User: What surface does this nanobody cover on its target, bacterial 2-C-methyl-D-erythritol 2,4-cyclodiphosphate synthase?

Target: MFRIGQSSDIHQLIQGRKLILGGVEIDHERGLLGHSDADALLHAIAESILGALALGDLGKHFPDTAKEYKNMNSLWMLQEVYKMMDKQGYKINNLDALIMIERPKMAPHIAKMRENVAAALHCDIDQVSIKATRGEKMGFVGREEGVLAQCIVLLIKK

Starting nanobody: QVQLVETGGGLVQPGGSLRLSCTASGYTDKHDAYNWVRQAPGKGLEWLSGIMRLATMTYYVDSVKGRFTISRDNAKNTLYLQMNSLQPDDTAVYFCARGKFIGPGGEMDYWGQGTQVTVSS

The predicted pose of the binder on its target:
């Protein structure tokens, strides 16, 4: 039995924040605005898994008002989502994620992002596809106003 | 079989530093997670920090953030905890533990025997 999920997540780029995507800190003059580390890629992956399980969204499970989740880094949150998936008797079949960001280039960082995600989800790296594309100077991505992350996940019954 | 051996504990004055080591032997898995946990006299276990075997990201409990640094040397199969600005309430037995997850609330599959850290004048 298979279950499909998807999510998209958008974060604004601003000065004074670190740019963290897929658990990798990337050297850049701007970073992502949000609660905690604002890792849009990990949020999209985690929420796609919750969607596949019909468990709602991240806000339901990791409210920023709960003390134990305050300052929770997104990779730790992804581990917790893995635990929910595992408890329901599912595992990762594969996932395909996209980062839409104008600058900087993502290519040098993709392998490490895939390693981090595969580790958190207890799967093999060839089950985790992460790609990046630019806005081509158009729209909020192309004008470097923000980053869009997307993920589609397929779960398989253990 | 998997074994974890902690070293580097001892007596140190307030404000001092220690570096703990945890040498792992036996089978490894790419999804292994290593954690440092401590137990103060008369208290329960407190998770401090963790790192995945193959991931770059580290995580810390708030009370040690900025003072403690977890790291690994995969070639030596050794996990480290650099502890700076030590205070008397850091006195505890420090354990290295391995399981599937970083953080509190996960079951650890393997534990070292612990190393005593005492912070006192």
């Amino acid at each position: 039995m298979f279950r499909i999920g998807q999510s998209s997540d958008i974060h604004q780029l601003i000065q004074g924040r670190k740019l963290i995507l897929g658990g990798v800190e990337i050297d850049h003059e701007r970073g992502l605005l949000g609660h905690s580390d604002a890792d849009a890629l990990l949020h999209a992956i985690a929420e796609s898994i919750l969607g596949a399980l019909a468990l709602g969204d991240l806000g339901k499970h990791f409210p920023d008002t709960a003390k134990e989740y305050k300052n929770m880094n997104s990779l730790w949150m992804l581990q917790e989502v893995y635990k929910m998936m595992d408890k329901q008797g599912y595992k990762i079949n594969n996932l395909d994620a996209l980062i839409m960001i104008e600058r900087p280039k993502m290519a040098p960082h993709i392998a490490k992002m895939r390693e981090n995600v595969a580790a958190a989800l207890h799967c093999d790296i060839d089950q985790v596809s992460i790609k990046a594309t630019r806005g081509e100077k158009m729209g909020f991505v192309g004008r470097e106003e923000g980053v869009l992350a997307q993920c589609i996940v397929l779960l398989i019954k253990k | 079989q998997v074994q974890l051996v902690e070293t580097g504990g001892g007596l140190v004055q307030p404000g001092g530093s220690l570096r703990l080591s945890c040498t792992a032997s036996g089978y490894t898995d790419k999804h292994d997670a290593y954690n440092w946990v401590r137990q103060a006299p008369g208290k329960g276990l407190e998770w401090l920090s963790g790192i995945m075997r193959l991931a770059t990201m580290t995580y810390y409990v708030d009370s040690v953030k900025g003072r403690f640094t977890i790291s690994r040397d995969n070639a030596k199969n050794t996990l480290y905890l650099q502890m700076n600005s030590l205070q008397p309430d850091d006195t505890a037995v420090y354990f290295c533990a391995r399981g599937k997850f970083i953080g509190p609330g996960g079951e650890m599959d393997y534990w070292g025997q612990g190393t005593q850290v005492t912070v006192s004048s």

Expert: It covers two helices and their neighboring loops. CDR3 lies against target W76, Q79, Y82 and K83, CDR2 reaches target L75, K112 and A119, and CDR1 meets the target loop from H122 to D124. Numbering is sequential along each chain, not by an antibody scheme. All structures and binding outcomes here are computed, with no experiment behind them.

User: With that design as the parent, what does F101D in CDR3 do?

Expert: Predicted binding is far weaker. The parent's ring rests against target Q79, Y82, K83 and H122, while the mutant cannot be placed reliably. A short, charged side chain probably suits this patch poorly.

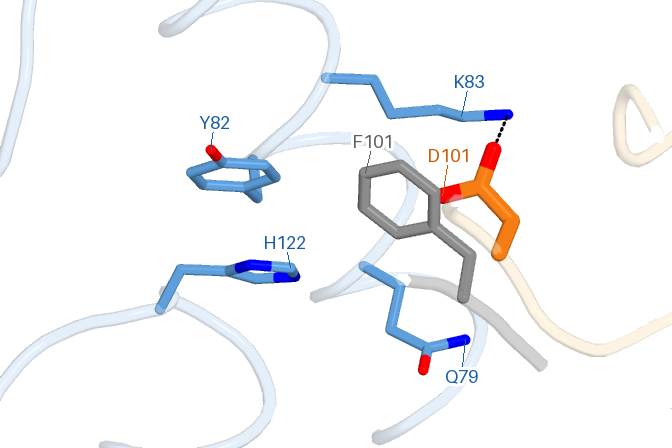
F101D, with the old side chain in gray, the new one in orange, and target Q79, Y82, K83 and H122 in blue. These views use one predicted model apiece and draw its polar contacts as dashes; the discussion ignores those that don't recur across predictions.

User: And K100F next door?

Expert: This mutant is less likely to bind, by the model. Binder K100 lies against target H122 and hydrogen-bonds to it through the backbone. Phenylalanine yields no dependable bound structure, so the cause is unclear.

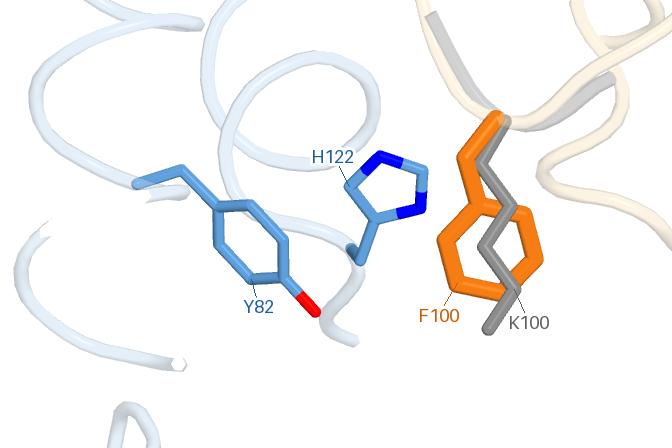
K100F beside target Y82 and H122.

User: What about T58N in CDR2?

Expert: It is predicted to be harmless, and the parent stays. Threonine only grazes target N73 and asparagine makes no lasting contact, so little seems at stake.

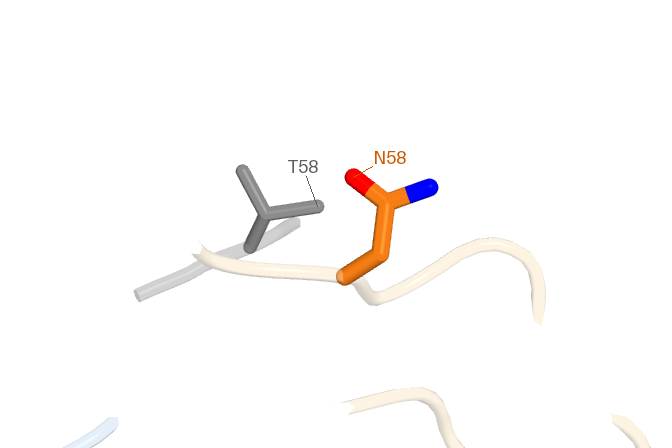
T58N, with no target residue near enough to draw.

User: How does M52F fare?

Expert: Predicted binding is much stronger, and this mutant becomes the parent. Methionine touches target A119, whereas phenylalanine spans L75, A119 and A120, plausibly filling a hydrophobic gap between the helices. Binder H31 gains a hydrogen bond to the target H122 backbone and binder I102 reaches target L75, although binder F101 and P104 let go of target H122 and W76, respectively.

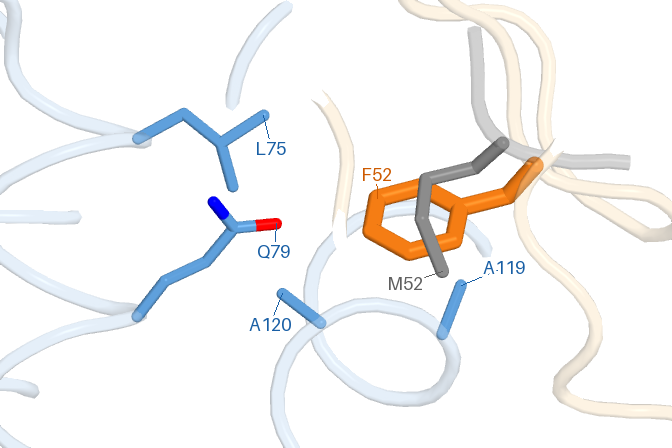
M52F among target L75, Q79, A119 and A120.

User: What happens with I102P on that parent?

Expert: The model makes it far less likely to bind. Isoleucine sits against target L75 and forms a backbone hydrogen bond with Q79; the mutant has no trustworthy placement. Proline lacks an amide hydrogen and restricts the backbone, either of which could disrupt this arrangement.

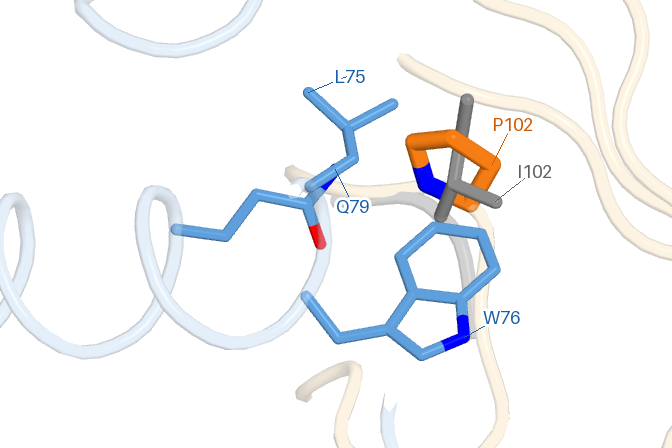
I102P near target L75, W76 and Q79.

User: And F101I?

Expert: This replacement is predicted to be harmful. Isoleucine keeps target Q79 but loses Y82 and K83, and binder H31 loses its hydrogen bond to target H122. Hydrophobicity alone apparently cannot substitute for the ring's reach and flat face.

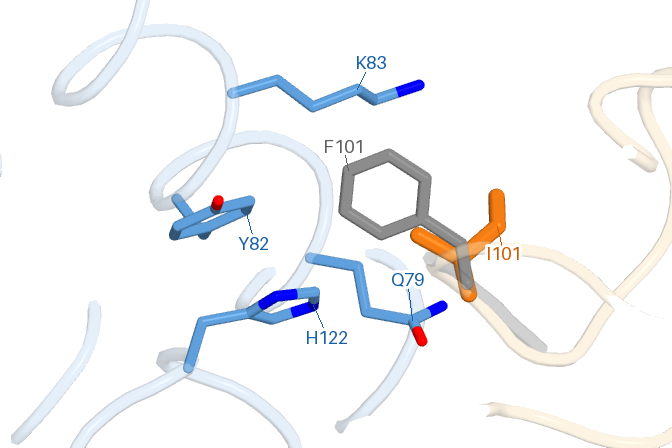
F101I facing target Q79, Y82, K83 and H122.

User: What does Y59F do?

Expert: It weakens predicted binding. In this parent, tyrosine contacts target N73 and L75, and removing its hydroxyl leaves only L75. Binder F52 and I102 also lose target L75, and F52 loses A120. A polar group near N73 may help seat the loop.

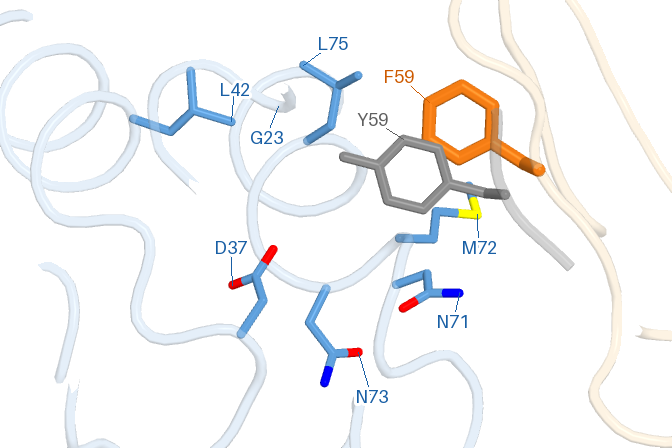
Y59F with nearby target residues including D37, N73 and L75.

User: How about F101G?

Expert: Binding is predicted to be weaker. Glycine merely brushes target Q79, giving up the ring's packing against Y82 and K83. The nanobody shifts: its W47 meets target W76 and its T56 hydrogen-bonds to E115, while its F52 and A55 lose contacts. The ring thus seems to help hold the orientation.

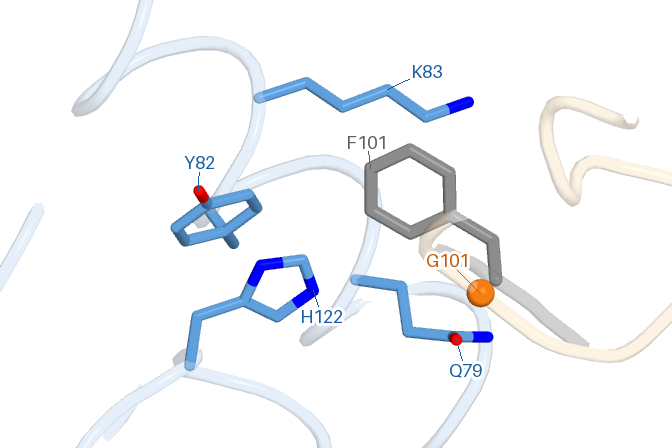
F101G opposite target Q79, Y82, K83 and H122.

User: What comes of I102W?

Expert: It is predicted to be very harmful. The backbone hydrogen bond to target Q79 survives, but the side chain trades L75 for M72 and W76, and binder F52 also loses L75. Tryptophan is probably too bulky for the place isoleucine occupies.

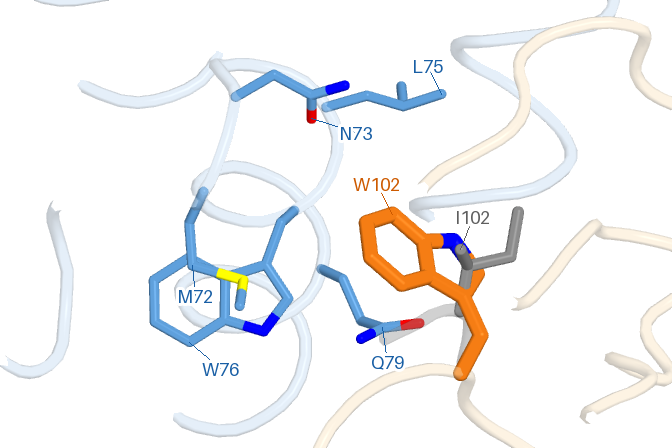
I102W amid target M72, N73, L75, W76 and Q79.

User: And Y59N?

Expert: Predicted binding is about the same, so the parent is kept. A hydrogen bond to target N73 replaces tyrosine's packing against N73 and L75, while binder H31 loses its bond to target H122. Taken with Y59F, this suggests that engaging N73 with a polar side chain matters more than having a ring.

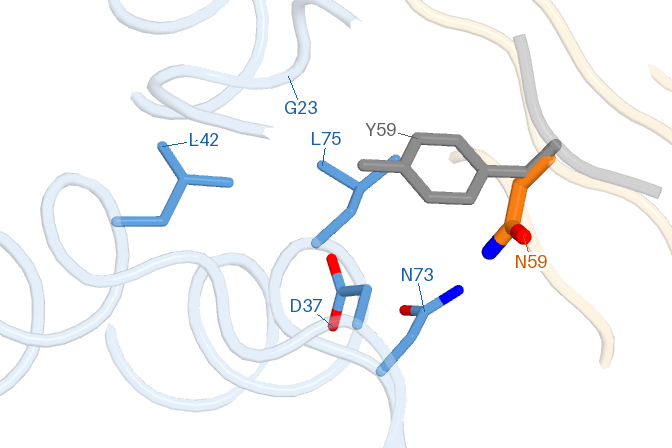
Y59N with target G23, D37, L42, N73 and L75.

User: What is the effect of A55N?

Expert: The mutant is much less likely to bind, by the model. Alanine nestles against target N116. Asparagine hydrogen-bonds to N116 and touches E115, and binder P104 regains target W76, so the contacts do not explain the drop. Crowding or the cost of burying a polar group may be responsible.

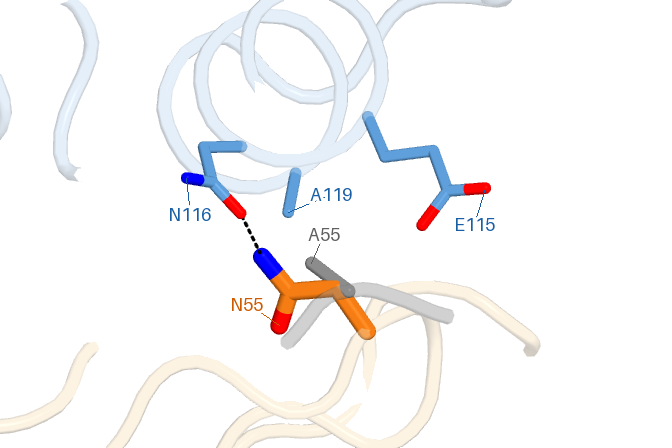
A55N next to target E115, N116 and A119.

User: Does M57Y change anything?

Expert: It is predicted to be harmless, with no gain to carry forward. Tyrosine keeps target G23 and N116 but loses L75 and the backbone hydrogen bond to N116. Binder F52 loses target L75 and A120, while binder P104 picks up W76, which may partly compensate.

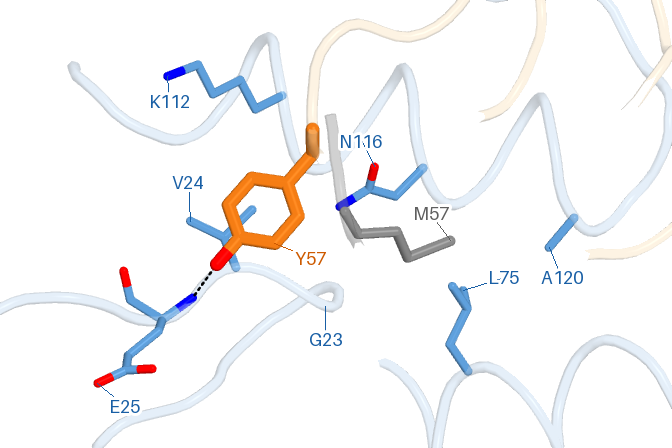
M57Y surrounded by target residues including G23, L75, K112 and N116.

User: What about F52W?

Expert: Modelled binding is weaker. Tryptophan retains target L75, A119 and A120 and adds Q79, but binder A55, M57 and I102 lose their packing against target N116, G23 and L75, respectively. Despite new contacts from binder W47 and T56, the larger ring seems to unseat its neighbors.

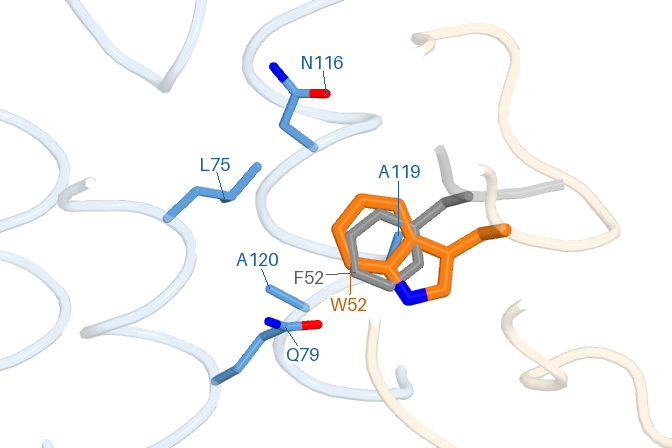
F52W among target L75, Q79, N116, A119 and A120.

User: How does L54S do?

Expert: It is predicted to be helpful, and this mutant is the new parent. Leucine only skims target E115, and serine just skims E115 and A119, so the benefit looks indirect. Binder K100 gains a hydrogen bond to target Y82. Binder H31 swaps packing against target C123 for A119, and its hydrogen bond moves from the backbone of H122 to that of C123.

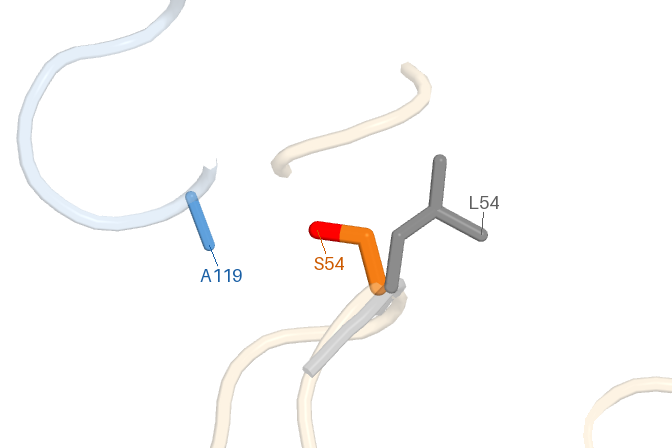
L54S beside target A119.

User: And P104N on that parent?

Expert: Predicted binding weakens. Here proline leans on target W76, whereas asparagine finds no stable partner. Proline's nonpolar ring probably suits the indole face, and its rigidity may also steady CDR3.

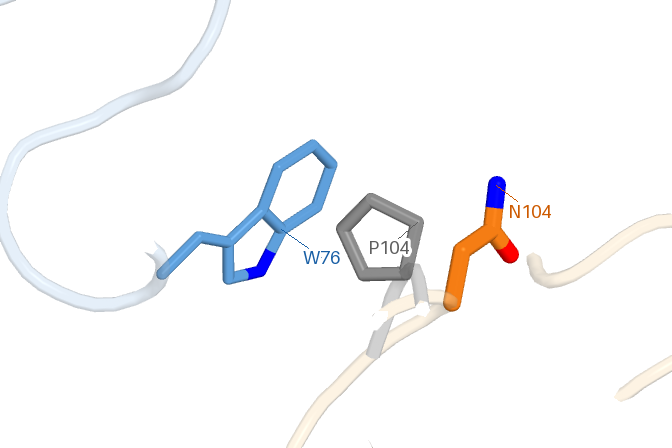
P104N near target W76.

User: What does A55H do?

Expert: The model finds it far less likely to bind. Histidine exchanges alanine's contact with target N116 for E115 and A119, and the nanobody moves. Binder W47 and T56 gain contacts, but binder H31 loses target A119 and its bond to C123, and binder F52 loses L75. Together with A55N, this suggests there is room only for a small side chain.

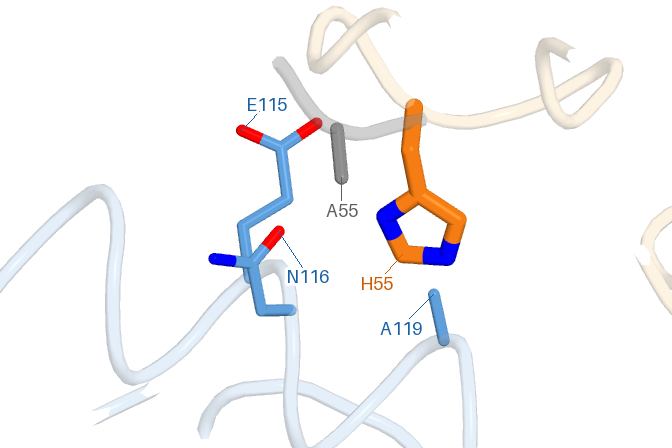
A55H alongside target E115, N116 and A119.

User: Which design comes out best overall?

Expert: The one carrying M52F and L54S, whose predicted binding is far stronger than the starting design's and whose interface is modelled with confidence.

Final nanobody: QVQLVETGGGLVQPGGSLRLSCTASGYTDKHDAYNWVRQAPGKGLEWLSGIFRSATMTYYVDSVKGRFTISRDNAKNTLYLQMNSLQPDDTAVYFCARGKFIGPGGEMDYWGQGTQVTVSS

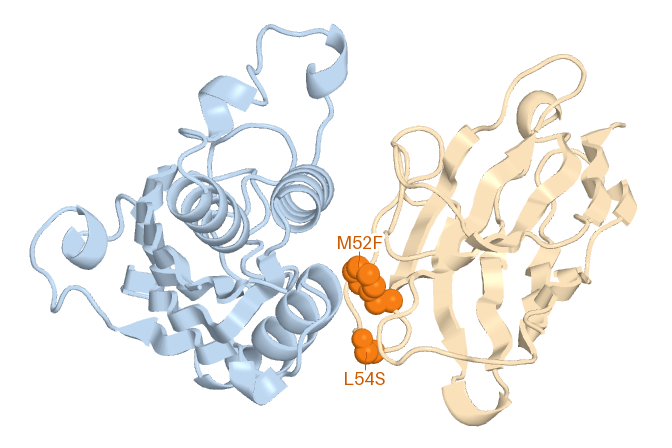
The final complex, with the target in pale blue, the binder in pale orange, and the side chains from M52F and L54S as orange spheres.

User: So what does this target want from a binder?

Expert: The predictions favor a closely fitted hydrophobic center: binder F52 bridging target L75, A119 and A120, the ring of binder F101 across target Q79, Y82 and K83, binder I102 against target L75, and binder P104 on target W76. Around it, binder K30 forms a salt bridge with target D124, binder H31 hydrogen-bonds to the target C123 backbone, and binder K100 engages target Y82 and H122.

In the binder's CDR2, they favor a small alanine at 55, serine over leucine at 54, and a polar group at 59, from tyrosine or asparagine. Tyrosine at 57 and asparagine at 58 are tolerated. They argue against enlarging 55, putting tryptophan at 52 or 102, proline at 102, phenylalanine at 59 or 100, or asparagine at 104, and against giving up the ring at 101, especially for a negative charge.